A histidine on a helix of the target sat amid the binder's side chains, within reach of both polar groups and aromatic rings. The target was a co-chaperone DjlA N-terminal domain-containing protein from Saccharospirillaceae, and the binder was a 76-residue minibinder. All the structures and binding outcomes described here came from computation, and none was measured.

Target sequence: MIEQILAFFKGESETDDKPALSAEDAAAVLLIEVMMADHDLDHREKDCIQDILARRMSVSKSDAEICVEVAMDRQQETHDLFEFTRVINDTFDEDQRYELIVDLWRVAFADGQLDKFEDHRIRRVCDMLHLHHSHFIRAKSAAQH

Starting binder: NPPLRYKDLTPEQRDFMDSSREYMIEKLEEYGEEVNTDPEEVDYLGLLELFLEKAKKAGNPDYDFFLEEYEKLFLQ

This is the structural model for those sequences.
């Protein structure tokens, strides 16, 4: 549900009364955090993220747009990716973790260019999700089709 | 055989090497091998063949995948 992700980015999810992020919410947050790291997103990358979020969360494109804008505008300190990968690893099977790597590559290819900074970030996530280099390369190929 | 430089690779070979060269170098260094790290000067076929030899001995879980790519991309 998009409300939990918005609460997370606004810092409202820290109370004992709120549920922890689901694995799908953690995957959505991870996608945003990895692709926004230390640089502005191209409009094509932003649109791609929004499409992926809408599909993953079963929400409208406009709700996904709001989520990305809140994430981009937030003033919070950078989160440790481990808290998201831990939730993902506890719940997702290998195929689901692989599909997340495919989605990361899709965003990276959205502007028609791949830089080595994006390659290295995706490789790090692949390692944190306990996937092999073969998954990393297969996901890259899958994302280009 | 002359070295196979980046400029000599097909687009499909370049796509594979763009995301695998650093991984192979990293693993070869872990296996105790000294390798050329200059992306413009490395012999890509030689690098892959050395990686396959050492990865097999080390029990690297990616060995079969790299062997399959080697056969597909370089042994036509």
């Amino acid at each position: 549900m998009i409300e939990q992700i918005l609460a997370f980015f606004k810092g409202e999810s820290e109370t004992d009364d709120k549920p922890a992020l689901s694995a799908e919410d953690a995957a959505a947050v991870l996608l945003i955090e990895v692709m926004m790291a230390d640089h502005d997103l191209d409009h094509r990358e932003k649109d791609c993220i929004q499409d992926i979020l809408a599909r993953r969360m079963s929400v409208s494109k406009s709700d996904a747009e709001i989520c990305v804008e809140v994430a981009m505008d937030r003033q919070q300190e950078t989160h440790d990716l481990f808290e998201f990968t831990r939730v993902i690893n506890d719940t997702f099977d290998e195929d689901q973790r692989y599909e997340l790597i495919v989605d990361l590559w899709r965003v990276a290819f959205a502007d028609g260019q791949l830089d080595k900074f994006e390659d290295h970030r995706i490789r790090r996530v692949c390692d944190m999700l306990h996937l092999h280099h073969s998954h990393f390369i297969r996901a890259k190929s899958a994302a280009q089709h | 055989n002359p070295p196979l430089r980046y400029k000599d690779l097909t687009p499909e070979q370049r796509d594979f090497m763009d995301s695998s060269r650093e991984y192979m170098i990293e693993k070869l260094e872990e296996y105790g091998e000294e390798v050329n790290t200059d992306p413009e000067e490395v012999d890509y076929l030689g690098l892959l063949e050395l990686f396959l030899e050492k990865a097999k001995k080390a029990g690297n879980p990616d060995y079969d995948f790299f062997l399959e790519e080697y056969e597909k991309l370089f042994l036509q």

That histidine was target His133, contacted by binder Ser19, Ser20 and Tyr23 from helix 1 and Asp62 and Phe66 from helix 3. Helix 1 also reached target Asp119, His120, Arg123 and Lys140, while binder Phe65 lay against target Ser134, Ile137 and Arg138. Each trial mutated the binder and was compared with the parent, the best design up to that point.

The first trial, S19R+E22D+D62H+F65N, was strongly disfavored by the calculation. In the parent, Ser19 hydrogen-bonded to target Asp119 and Lys140, Glu22 to target His120, and Asp62 to target Ser134 and the backbone of His133. The variant had no reliable placement on the target. A bulky arginine beside Lys140 may have been awkward, but the shortened acid and the lost phenyl ring were also suspects.

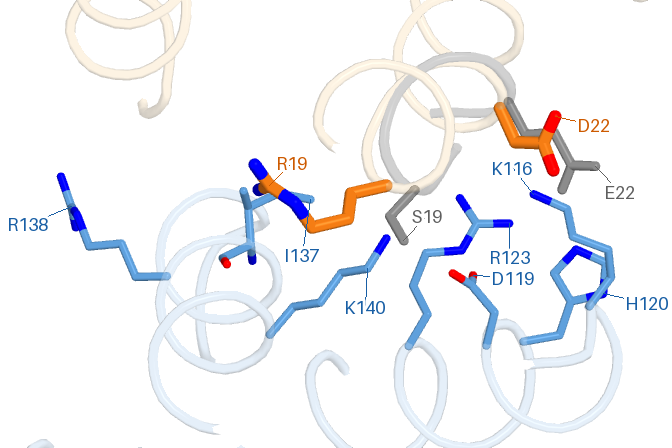
S19R and E22D, overlaid on the parent's pose near target Asp119, His120, Arg123 and Lys140, with old side chains gray, new ones orange and target residues blue. These views use one predicted model apiece and draw its polar contacts as dashes; the discussion ignores those that don't recur across predictions.

Y23F left the prediction essentially unchanged, and the parent was kept. The helix 1 phenylalanine rested against target His133 as the tyrosine had, and binder Asp62 gained a contact with target His132. The hydroxyl therefore appeared dispensable when the ring remained.

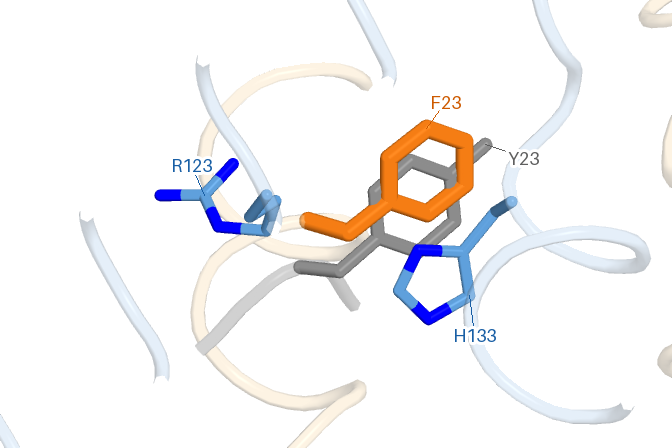
Y23F with target Arg123 and His133.

The calculation heavily disfavored D15Q+S20N+E22Q. These helix 1 mutations removed the charges that had paired binder Asp15 with target Lys140 and Glu22 with target Arg123, and enlarged the serine bonded to His133. Amides can hydrogen-bond but cannot form salt bridges. With no dependable model of the complex, however, the cause remained open.

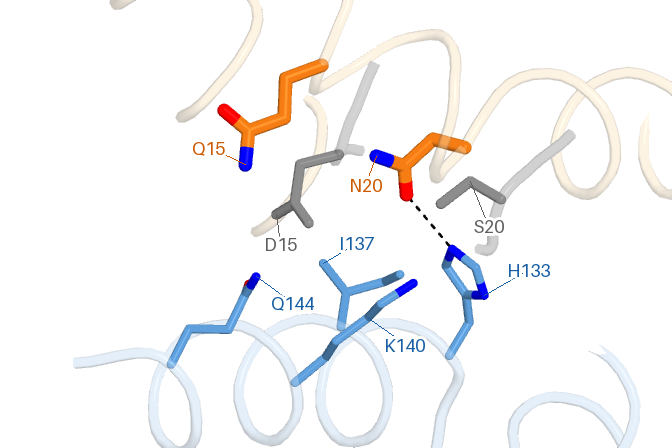
S20N and D15Q with target His133, Ile137, Lys140 and Gln144.

F65E was plainly disfavored. The helix 3 glutamate still touched target Ser134 and formed a salt bridge with Arg138, but gave up the ring's contact with Ile137. Binder Phe66 picked up that isoleucine, while Ser20 lost its hydrogen bond to His133. An exposed ion pair was probably poor compensation for a ring covering nonpolar surface.

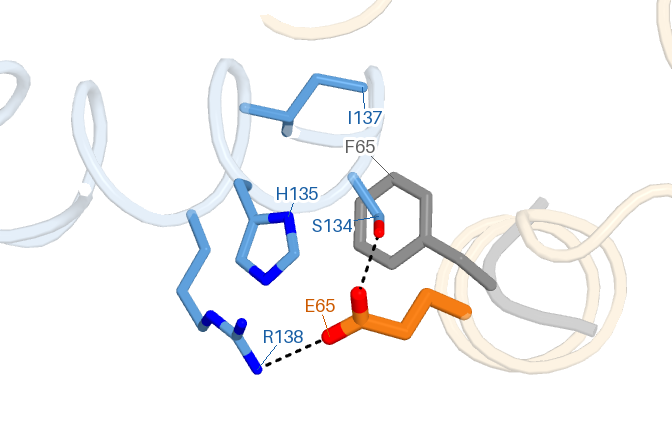
F65E with target Ser134, Ile137 and Arg138.

D15N+Y23T+F65Y was disfavored by a wide margin. It neutralized the partner of target Lys140, removed a ring from beside His133 and added a hydroxyl to the ring over Ile137. No trustworthy binding arrangement emerged, so these effects could not be separated.

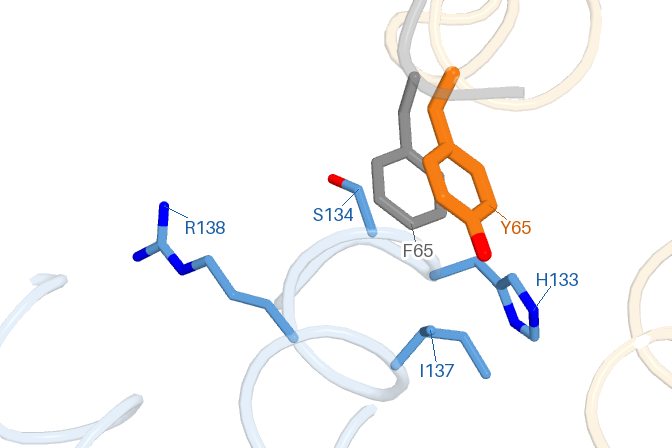
F65Y with target His133, Ser134, Ile137 and Arg138.

The calculation was indifferent to S19D, and the parent stayed. The new aspartate kept the backbone hydrogen bond to target His133, touched Ile137 and formed a salt bridge with Lys140, but it also brought negative charge close to target Asp119. Binder Asp15 lost its bonds to Lys140, and Glu22 its bond to His120. Gains and losses apparently cancelled, with the lysine exchanging one acidic partner for another.

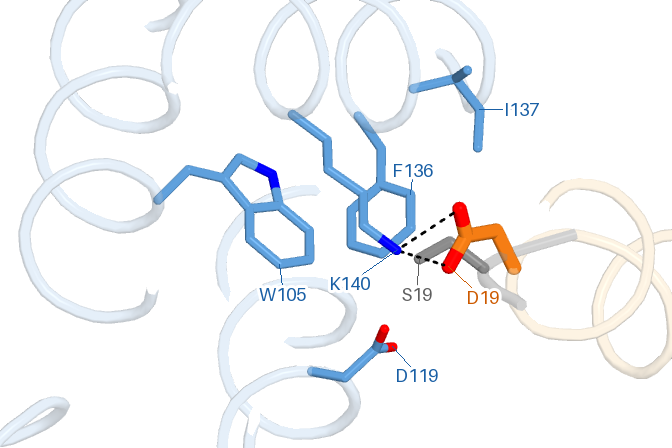
S19D with target Asp119, Ile137 and Lys140.

E22N+P61A+F65Q was sharply disfavored. In the parent, Glu22 had reached target His120 and Arg123, the loop residue Pro61 had touched His132, and Phe65 had covered Ile137. Weakening several parts of the interface together might explain why the variant could not be positioned with confidence.

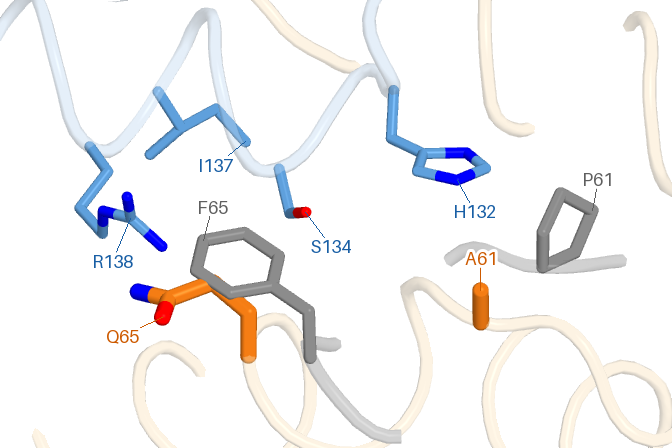
F65Q and P61A with target His132, Ser134, Ile137 and Arg138.

P61Y was clearly favored by the calculation and became the parent. Like the proline, the tyrosine lay against target His132, itself in a loop. The partner was unchanged, so the contacts alone did not explain the gain. A broad aromatic face may have covered the histidine better, or the binder loop may have benefited from losing proline's constraint.

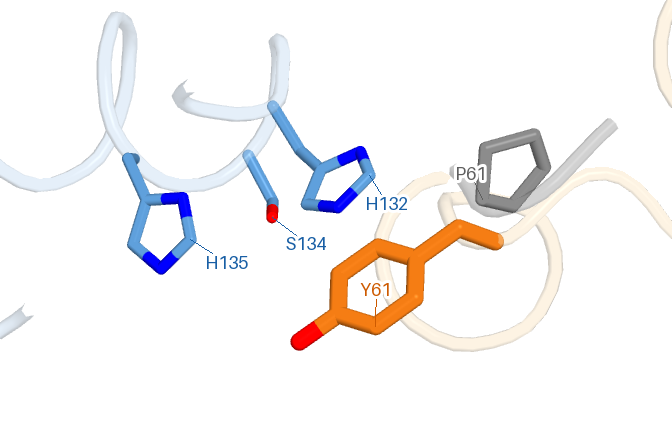
P61Y with target His132, Ser134 and His135.

Against this parent, D15S+S19I+E26W was strongly disfavored. It removed the acids paired with target Lys140 and Arg123, along with the Ser19 hydroxyl between Asp119 and Lys140. The resulting complex was too uncertain to interpret, although greasy side chains would be expected to suit such charged neighbors poorly.

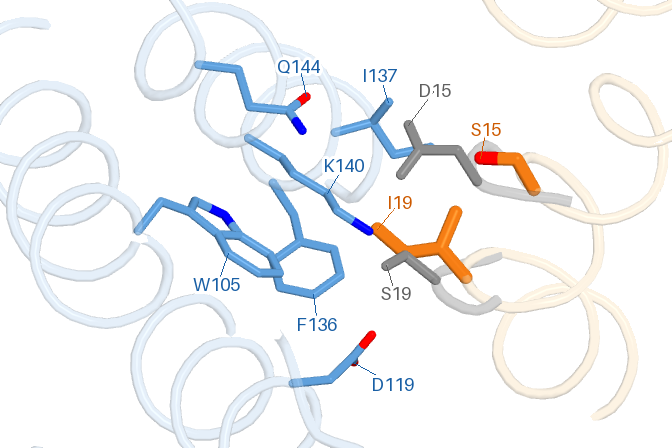
S19I and D15S with target Asp119, Phe136, Lys140 and Gln144.

The calculation also heavily disfavored D15S+S19A+Y61P+F65I, which settled into no convincing position. Alanine could not reproduce the side-chain hydrogen bonds of Ser19, serine lacked the charge of Asp15, and isoleucine offered no flat ring to target Ile137. Restoring proline also undid the earlier gain beside target His132.

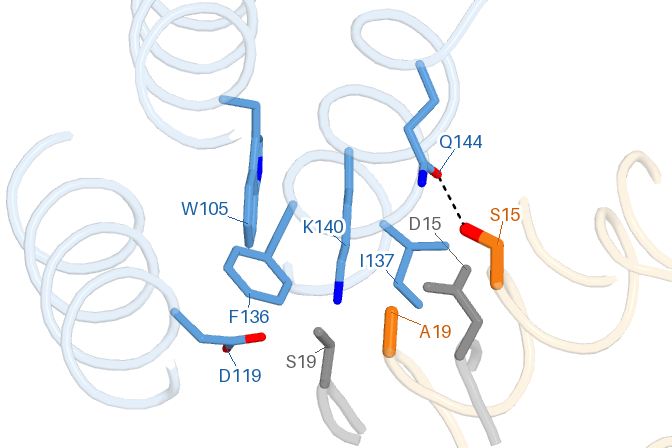
S19A and D15S with target Asp119, Phe136, Lys140 and Gln144.

S19T+S20P+F66V was likewise strongly disfavored. All these positions had contacted target His133, and the variant had no dependable fit. Proline lacks the backbone hydrogen that a helix needs, so it may have distorted helix 1. Branching at position 19 and the loss of the Phe66 ring could also have contributed.

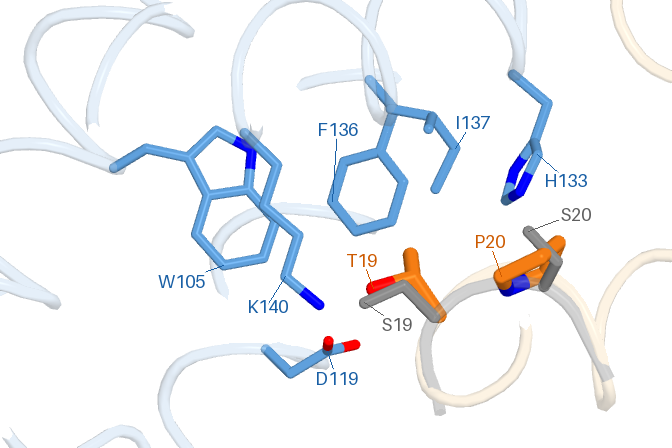
S19T and S20P, superimposed on the parent's pose, with target Asp119, His133 and Lys140.

Y23N+F65W+F66L was disfavored by a large margin. It removed the Tyr23 and Phe66 rings from around target His133 and enlarged the ring over Ser134, Ile137 and Arg138. Aromatic packing around the histidine may have mattered, but the uncertain placement left no new contacts to examine.

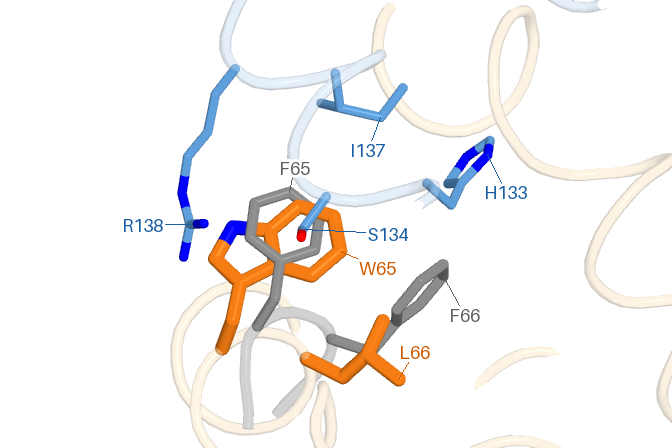
F65W and F66L, laid onto the parent's pose, with target His133, Ser134, Ile137 and Arg138.

The calculation plainly disfavored Y61V+D62G+F66Y. Val61 still met target His132, and Tyr66 hydrogen-bonded to His133 and the backbone of Ser134. Gly62, however, only grazed the target, abandoning the aspartate's bonds to those same residues, and binder Ser20 lost its bond to His133. New hydrogen bonds from binder Asp15 to target Gln144, and from binder Tyr23 and Asn60 to His132, apparently did not offset the losses.

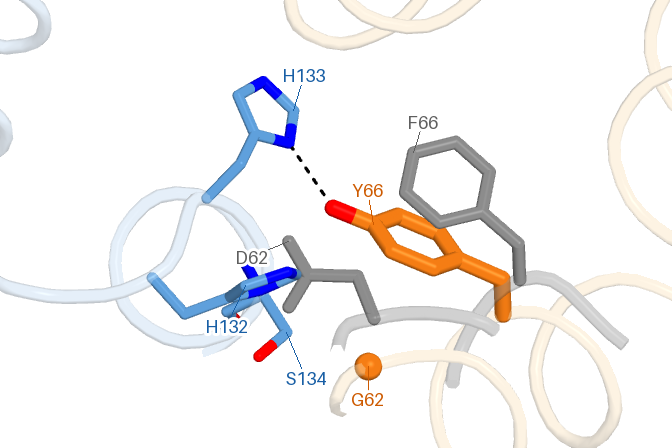
D62G and F66Y with target His132, His133 and Ser134.

D15E+F16M+E22A+F65Y was strongly disfavored. Binder Phe16 had only brushed target Ile137, but Asp15 had held Lys140 and Glu22 had held His120 and Arg123. None of their replacements kept a persistent contact, and Ser19 lost its bond to target Asp119. Tyr65 stayed against Ser134 and Ile137, though not Arg138. The pattern suggested that helix 1 had loosened.

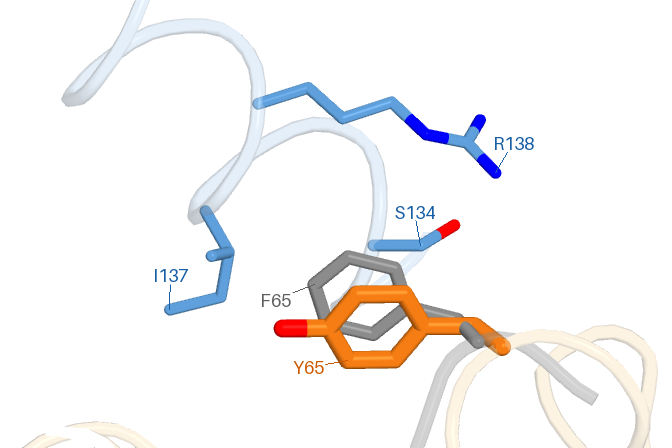
F65Y with target Ser134, Ile137 and Arg138.

D15N+S20T+V42Q+E69Q was clearly favored, and all four mutations were carried forward. Asn15 kept the backbone hydrogen bond to target Lys140 and exchanged the salt bridge for hydrogen bonds to Lys140 and Gln144. Thr20 gave up the serine's bond to His133 and only lightly touched that residue and Ile137. Neither position 42, in a loop, nor position 69, in helix 3, had a lasting target contact before or after. Binder Glu22 gained a salt bridge with target Lys116, and Asp62 packed against Ser134.

An amide both donates and accepts hydrogen bonds, which may have suited the neighboring lysine and glutamine. Yet D15N had also appeared in a strongly disfavored combination, and no single mutation could be credited here.

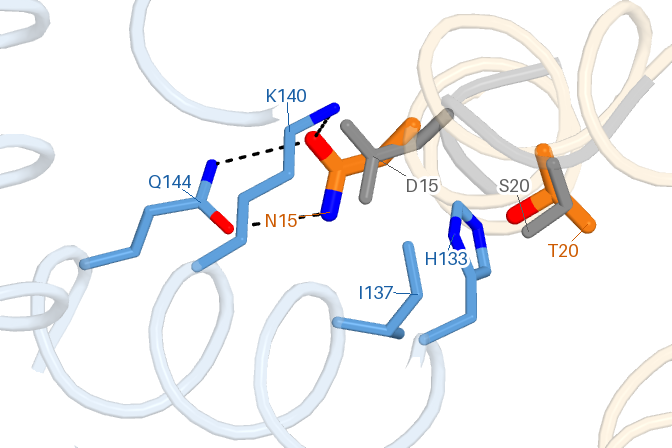
D15N and S20T with target His133, Ile137, Lys140 and Gln144.

S19T+E22Q+D62E+F65Y was heavily disfavored by the calculation and yielded no credible arrangement. Each mutation was conservative, adding a methyl, removing a charge, lengthening an acid or adding a hydroxyl. Together they altered the partners of target Asp119, Lys116, Ser134 and Ile137, suggesting that chemical resemblance was not enough across this interface.

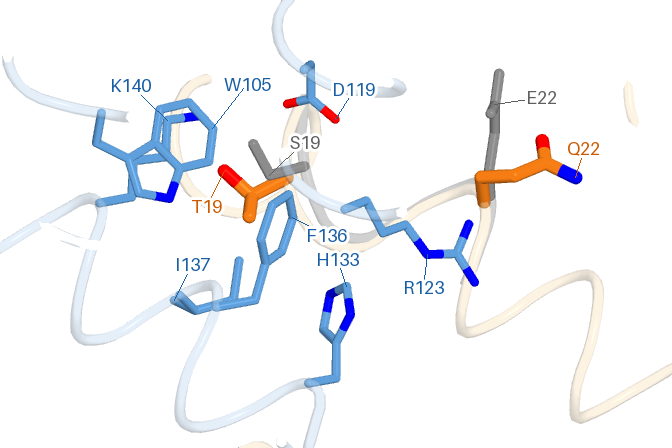
S19T and E22Q, overlaid on the parent's pose, with target Asp119, Arg123, His133 and Lys140.

E71K was neither favored nor disfavored, and it was not retained. This helix 3 position made no sustained target contact with either charge. The salt bridge from binder Glu22 to target Lys116 disappeared, hinting that it contributed little.

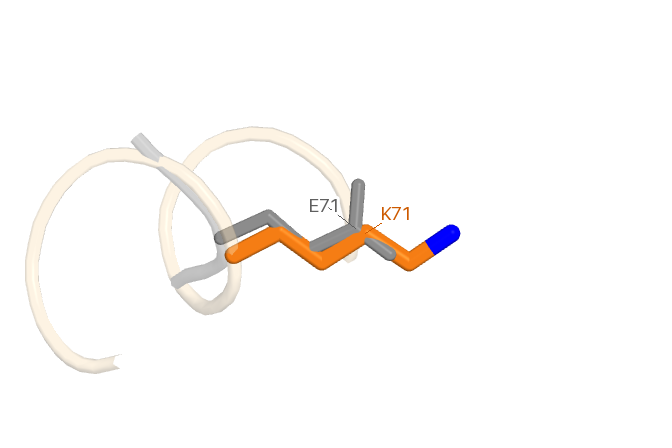
E71K, with no target residue near enough to be drawn.

The calculation clearly favored L4K+F16V+E29K, which became the parent. Val16 in helix 1 leaned on target Ile137, as Phe16 had in the preceding parent, and binder Phe66 now reached that isoleucine too. Positions 4, in a loop, and 29, in helix 1, stayed clear of the target, and Glu22 lost its bridge to Lys116. The smaller valine may have let the helices settle around Ile137, or the added positive charge may have suited this acidic target overall. The trial did not distinguish these explanations.

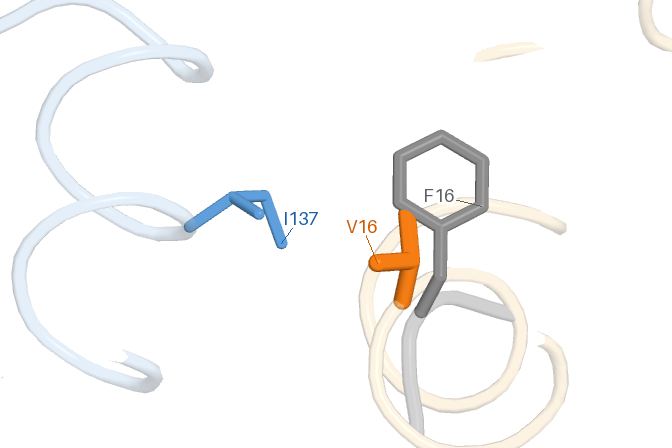
F16V with target Ile137.

That design was the best overall, strongly favored over the start and with a confidently predicted interface. It carried L4K+D15N+F16V+S20T+E29K+V42Q+P61Y+E69Q.

Final binder: NPPKRYKDLTPEQRNVMDSTREYMIEKLKEYGEEVNTDPEEQDYLGLLELFLEKAKKAGNYDYDFFLEQYEKLFLQ

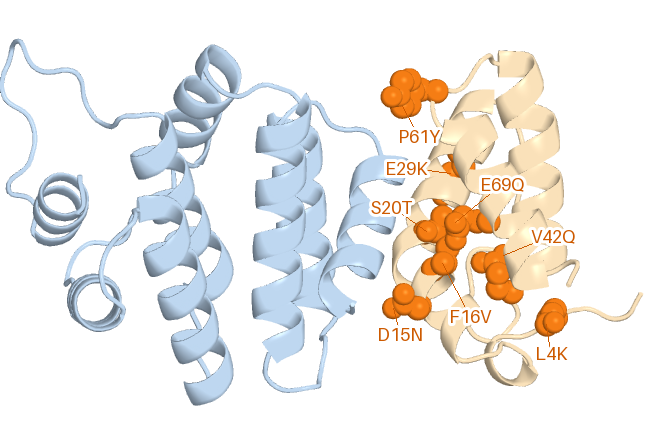
The final complex, with the target pale blue, the binder pale orange and side chains that differ from the start as orange spheres.

The predictions favored a binder that surrounded target His133 and covered Ile137. Binder position 23 accepted tyrosine or phenylalanine against the histidine, alongside Thr20 and Phe66, while Val16, Phe65 and Phe66 met the isoleucine. The clearest single-mutation evidence favored tyrosine over proline at position 61, against target His132, and phenylalanine over glutamate at position 65.

Around this packing, the favored design kept small polar groups: Asp62 at target His133 and Ser134, Ser19 between target Asp119 and Lys140, and Asn15 at target Lys140 and Gln144. Aspartate was tolerated at position 19 without benefit. The longer Glu22 and Glu26 reached target His120 and Arg123, respectively. The predictions argued against trading the Phe65 ring for a salt bridge. They also disfavored every combination that replaced Ser19, Glu22, Asp62 or Phe66, although those combinations left the cost of each individual replacement uncertain.